User: What surface does this minibinder cover on its target, a DUF2089 domain-containing protein from Eubacteriales?

Target sequence: MNILIEILLCYINIFNIYINYFNLNVDIIDLEVYIIDIKRKEGDRMYQVISSCPVCGKKLKVVKLQCENCDTVIENDFCLSKFDYLSTEDLFFAETFLKCRGNIKEVEKELKISYPTVRSRLDDIIQKLDGNPNVRSNVQSASSSRKKEILNALENGEITPEEALEQMKEN

Starting binder: SPFSDEEERRILEALKRDMQRFKRRLQRDKREFEAELAAAAGDGERAKELRQNIRALKNFISQVNELLRASDRELEALQ

Expert: Its two helices lie along a largely hydrophobic helical face running from target I3 to F22, including I7, Y11, I14 and Y18. The first also reaches target Y34, and the second meets the loop at target P54 and V55. All structures and outcomes here are a prediction model's reading of the interface, not laboratory measurements.

User: The starting design is our first incumbent, the best so far. Trial 1 makes E8A and A14H, where the old side chains rest against target L4 and Y34, respectively. What happens?

Expert: The ranking is essentially unchanged, so the incumbent stays. A8 only grazes target L4, while H14 keeps the Y34 contact. Both sites seem to allow some variation.

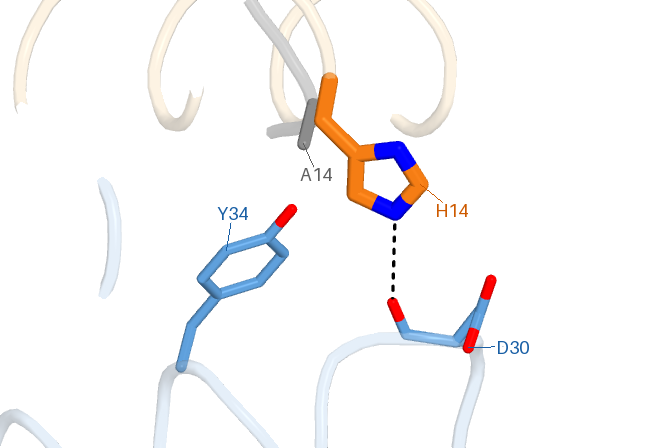
Binder A14H near target D30 and Y34, with the old side chain gray, the new one orange and target residues blue. Here and below, any dashes link polar atoms that lie close in one sampled model; the text follows the consensus of the predictions, so the two can differ.

User: Trial 2 makes L57H and Q63M. L57 contacts target Y18 and F22; Q63 touches target I14 and hydrogen-bonds to the P54 backbone.

Expert: This ranks far better, and both mutations enter the incumbent. H57 keeps both aromatic contacts and adds a hydrogen bond to target Y18. M63 lies against target I14 and P54, while binder N59 takes over the backbone bond. A polar ring plausibly suits the tyrosine, and methionine the nonpolar patch, but their contributions aren't separated.

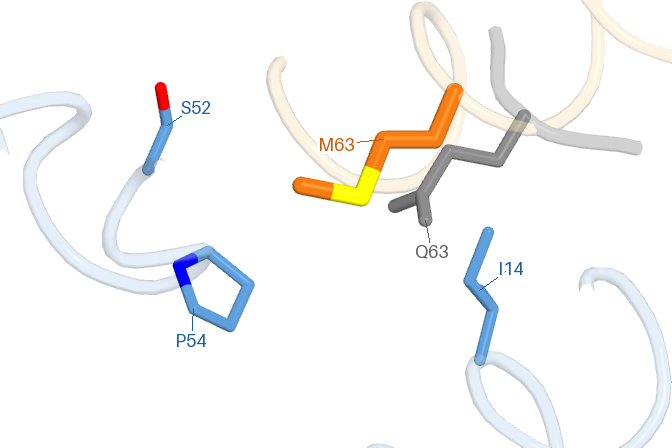
Binder Q63M with target I14, S52 and P54.

User: Trial 3 changes those same residues with H57N and M63V, at the target Y18/F22 and I14/P54 patches.

Expert: It ranks far worse. N57 loses target Y18 and hardly reaches F22, and V63 keeps only I14. Binder N59 also loses its backbone bond. Both replacements are probably too short to span their patches.

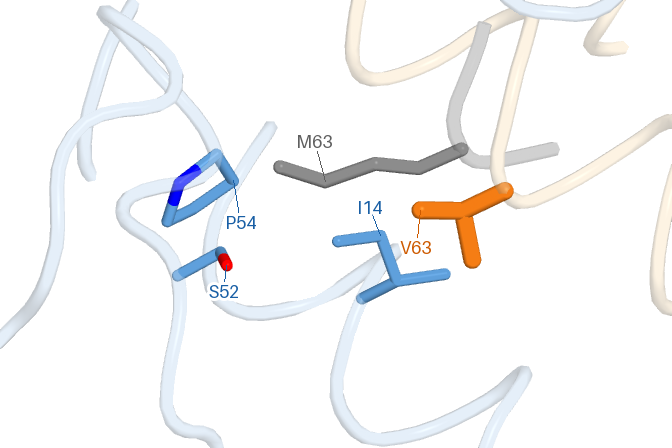
Binder M63V beside target I14, S52 and P54.

User: Trial 4 pairs F22L with N59D. Binder F22 sits against target Y11, F15 and Y18, and N59 bonds to the target P54 backbone.

Expert: The pair ranks far worse, with no reliable binding pose. Leucine offers less surface to the aromatic cluster, and aspartate lacks asparagine's hydrogen-bond donor. Either could matter.

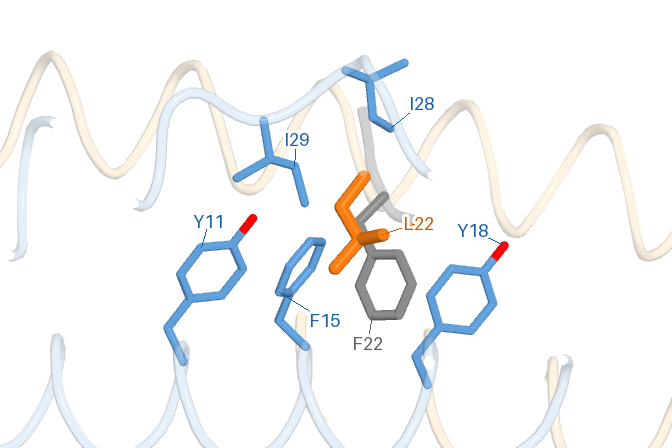
Binder F22L among target Y11, F15, Y18, I28 and I29.

User: What about D18P and L67Y in trial 5? D18 hydrogen-bonds to target Y11 and touches L31, close to the like-charged D30. L67 contacts target I7, C10 and Y11.

Expert: They rank far worse, and the binder cannot be placed with confidence. Proline may disrupt the first helix, and tyrosine may crowd the leucine's site.

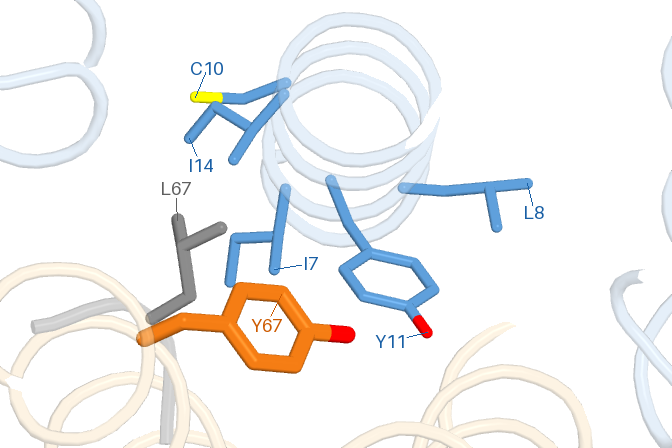
Binder L67Y, overlaid on the incumbent's pose, with target I7, L8, C10, Y11 and I14.

User: Trial 6 combines L15Y and L67F. L15 nestles among target I7, L8, Y11 and L31, while L67 meets target I7, C10 and Y11.

Expert: Again the design ranks far worse and has no dependable pose. The two leucines flank the same target helix, where rigid rings may not fit.

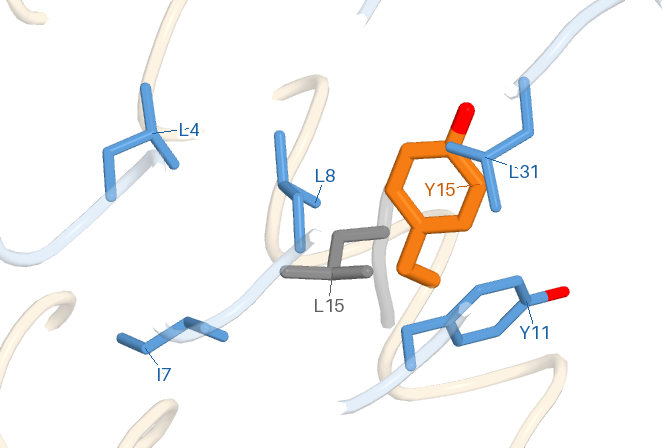
Binder L15Y with target L4, I7, L8, Y11 and L31.

User: Trial 7 brings E13R and D18Q. E13 has no lasting target contact; D18 bonds to target Y11 and touches L31, near D30.

Expert: It ranks level with the incumbent, which stays. R13 finds no steady partner either. Q18 keeps a hydrogen bond to target Y11, adds I28 and removes the like-charge pairing with D30. That repulsion may cost little, or losing the backbone bond to Y11 may offset the relief.

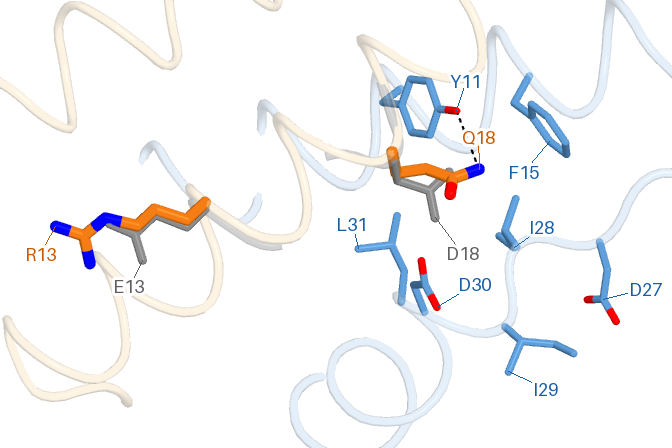
Binder D18Q and E13R with target Y11, F15, D27, I28, I29, D30 and L31.

User: Trial 8 is F22M with S71A. Binder F22 lies in the cluster of target Y11, F15 and Y18, and S71 just brushes target I7.

Expert: These mutations are expected to reduce affinity. M22 and A71 keep the same neighbors, but binder H57 loses its bond to target Y18, and R55 its contact with target C56. The phenyl ring may help hold the arrangement around Y18.

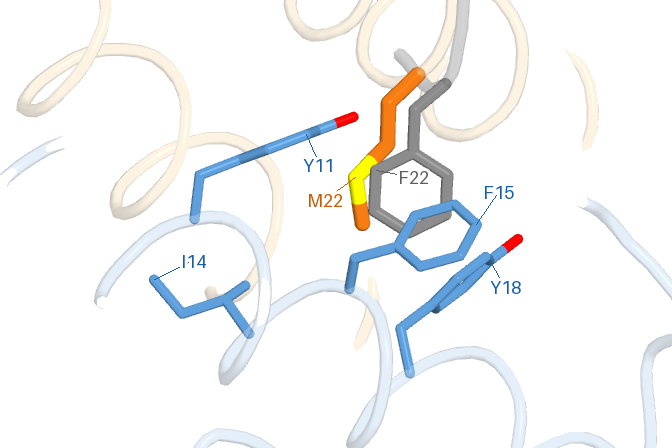
Binder F22M beside target Y11, I14, F15 and Y18.

User: Trial 9 makes S71T and A77K. The old residues only skim target I7 and K112, respectively.

Expert: The pair is expected to enhance affinity, and both join the incumbent. T71 remains marginal, while K77 hydrogen-bonds to the target L111 backbone and lies along K112. Lysine's reach and donor group are the likelier explanation, although it isn't tested alone.

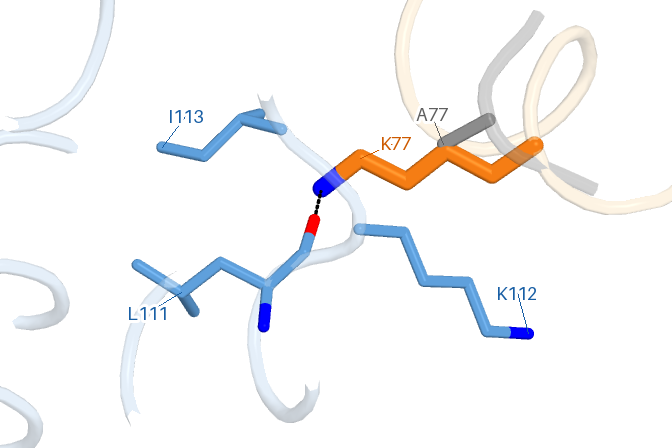
Binder A77K with target L111, K112 and I113.

User: In trial 10, M19L and L26F alter residues touching target Y11 and Y18, respectively.

Expert: The result ranks far worse. Both new residues keep those partners, so their own contacts don't explain it. Binder L15 loses target I7 and D18 its backbone bond to target Y11, perhaps because the first helix sits differently.

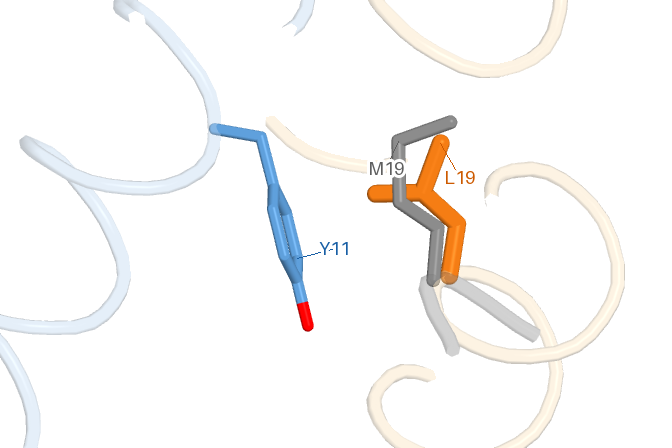
Binder M19L next to target Y11.

User: Trial 11 tries L15F and N59K. L15 contacts target I7, L8, Y11 and L31; N59 bonds to the target P54 backbone.

Expert: It ranks far worse, without a trustworthy pose. As with tyrosine, a ring at 15 may be too bulky, and lysine may be too long for asparagine's bond.

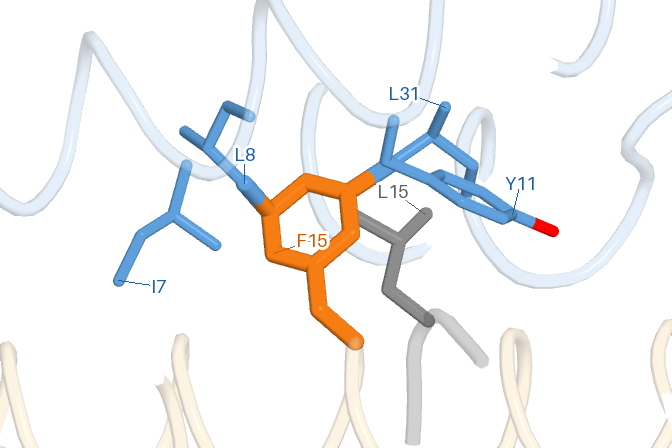
Binder L15F among target I7, L8, Y11 and L31.

User: Trial 12 couples N59D, at that same target P54 contact, with E74G. E74 touches target I3 and lies near the like-charged E89.

Expert: A large reduction in affinity is expected. Neither new residue holds a steady target contact, and the binder shifts, with F3 leaving target I5 and I38. Aspartate cannot donate to a backbone carbonyl and glycine tends to weaken helices, so both are suspects.

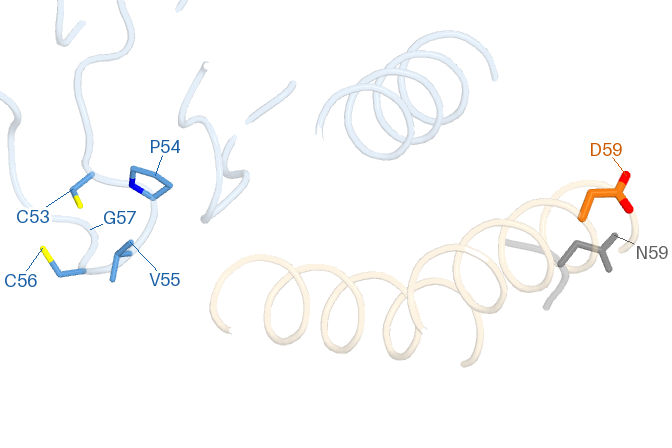
Binder N59D beside target C53, P54, V55, C56 and G57.

User: Trial 13 has E7D and F22L. E7 lightly touches target K41, and binder F22 meets target Y11, F15 and Y18.

Expert: This ranks worse. D7 has no stable contact. L22 keeps the aromatic neighbors, yet binder H57 loses target Y18. The echo of F22M suggests that phenylalanine supports that neighboring interaction.

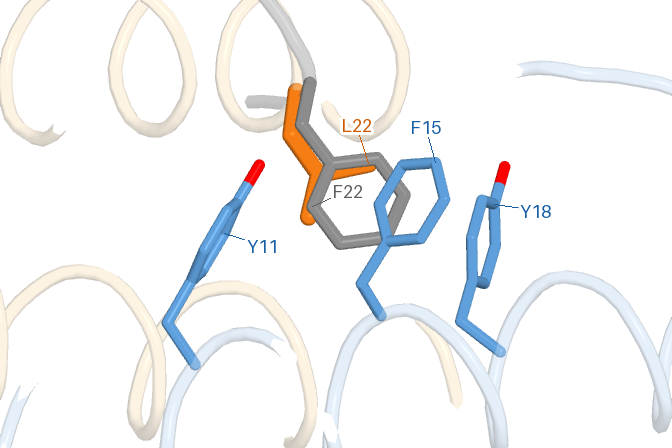
Binder F22L with target Y11, F15 and Y18.

User: Trial 14 uses E66T and L67F. E66 grazes target S87, and L67 sits against target I7, C10 and Y11.

Expert: The variant ranks far worse, and its placement is uncertain. An aromatic residue at 67 has now accompanied this outcome with different partners, strengthening the case for crowding there.

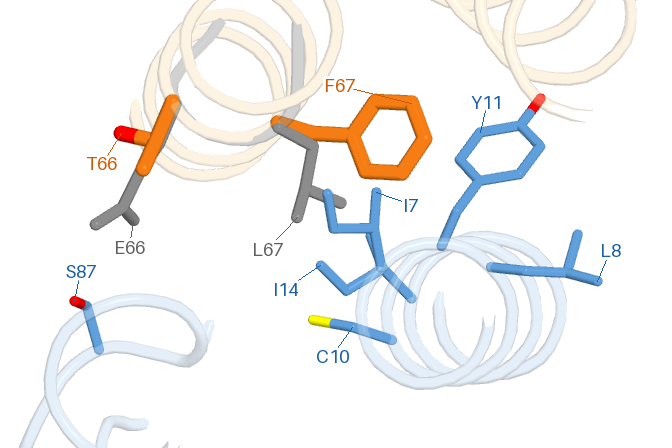
Binder L67F and E66T, overlaid on the incumbent's pose, with target I7, L8, C10, Y11, I14 and S87.

User: How do D18N and M63Q fare in trial 15? D18 bonds to target Y11 and touches L31; M63 covers target I14 and P54.

Expert: They rank far worse. N18 retains the backbone bond to target Y11 but loses the other bond and L31. Q63 loses target P54, and the bonds from binder H57 and N59 disappear. Since an amide at 18 is tolerated in trial 7, losing methionine seems the likelier cause, though asparagine is shorter than glutamine and may contribute.

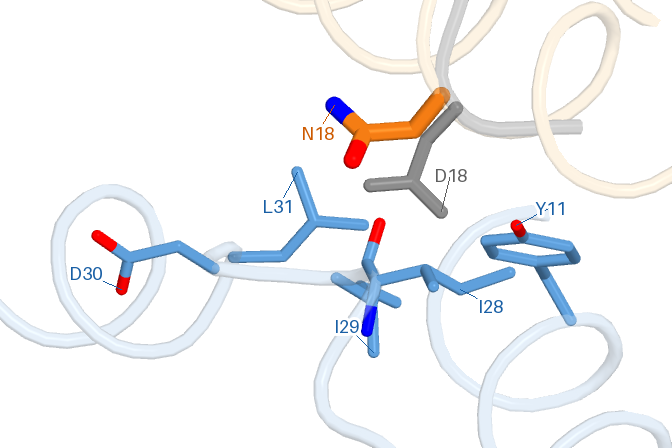
Binder D18N near target Y11, I28, I29, D30 and L31.

User: Trial 16 introduces A14E and L67R. A14 touches target Y34, and L67 target I7, C10 and Y11.

Expert: Affinity is expected to fall sharply. E14 gains a hydrogen bond to target Y34, but R67 keeps only C10. A long, charged side chain probably fits this hydrophobic site poorly.

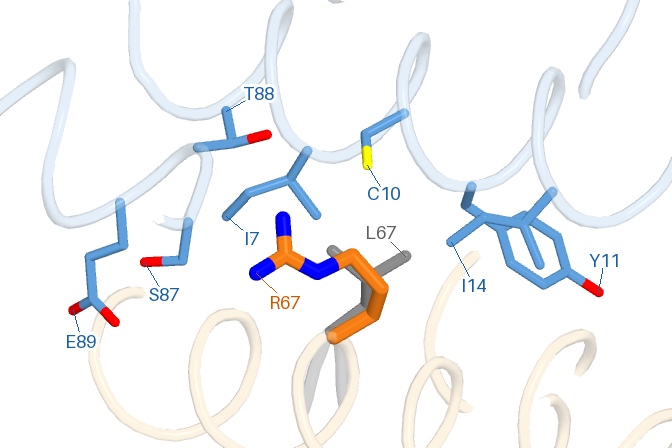
Binder L67R with target I7, C10, Y11, I14, S87, T88 and E89.

User: Trial 17 makes E7K and A14K, where the old residues brush target K41 and rest on target Y34, respectively.

Expert: It ranks far worse, with no convincing pose to inspect. K7 might repel target K41. Histidine is tolerated at 14, so if that position contributes, charge or length is more plausible than bulk alone.

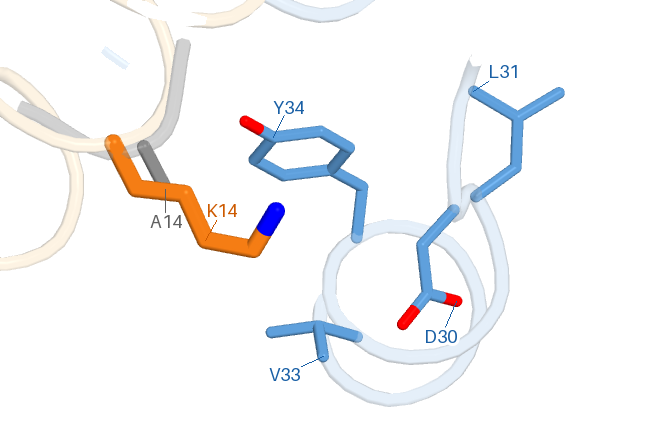
Binder A14K near target D30, L31, V33 and Y34.

User: Trial 18 makes E8A and H57L. E8 contacts target L4; H57 bonds to target Y18 and lies against both Y18 and F22.

Expert: The combination ranks far worse. A8 hardly reaches target L4, and L57 keeps F22 but loses Y18. E8A is tolerated alongside A14H in trial 1, which points to the lost histidine as the likely cause.

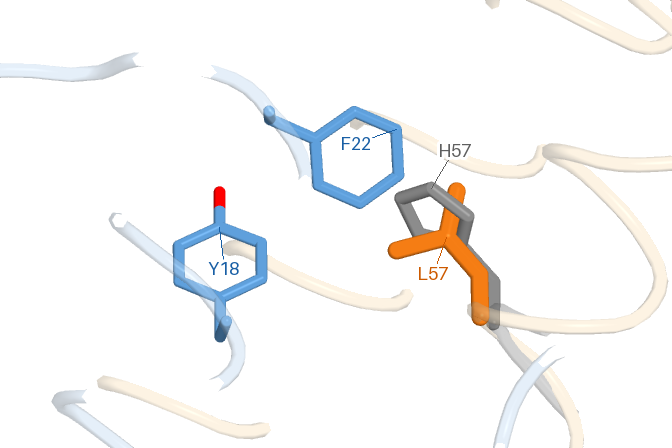
Binder H57L beside target Y18 and F22.

User: Which design is best overall, and what does this target want?

Expert: The incumbent from trial 9, carrying L57H, Q63M, S71T and A77K. It ranks far better than the start and has a confidently predicted interface.

Final binder: SPFSDEEERRILEALKRDMQRFKRRLQRDKREFEAELAAAAGDGERAKELRQNIRAHKNFISMVNELLRATDRELEKLQ

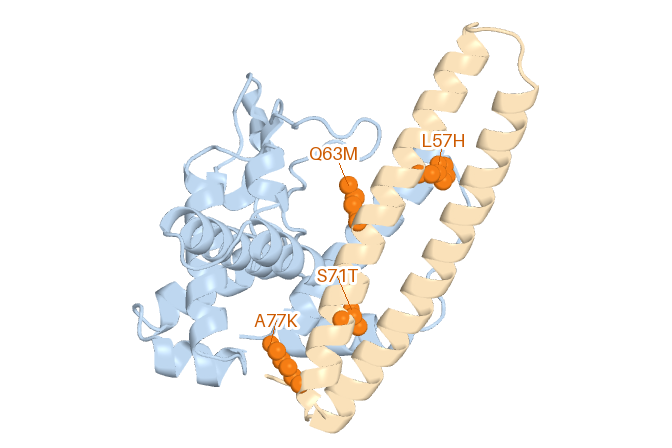
The whole final complex, with the target pale blue, the binder pale orange and side chains that differ from the start as orange spheres.

The predictions favor a closely fitted hydrophobic core, though paired mutations make each position's role an inference. Binder positions 15 and 67 suit leucines flanking target I7 and Y11. Position 22 suits phenylalanine against target Y11, F15 and Y18, and 63 suits methionine spanning target I14 and P54. Binder F60 also lines this core but is never varied.

Around it, they favor well-placed hydrogen bonds: histidine at 57 for target Y18, asparagine at 59 for the target P54 backbone, aspartate or glutamine at 18 for target Y11, and probably lysine at 77 for the target L111 backbone. Binder M19 and L26 appear best kept.

They argue against aromatic rings at 15 or 67, arginine at 67, smaller side chains at 22, 57 or 63, charged residues at 14 or 59, and proline or glycine at the helical positions tried.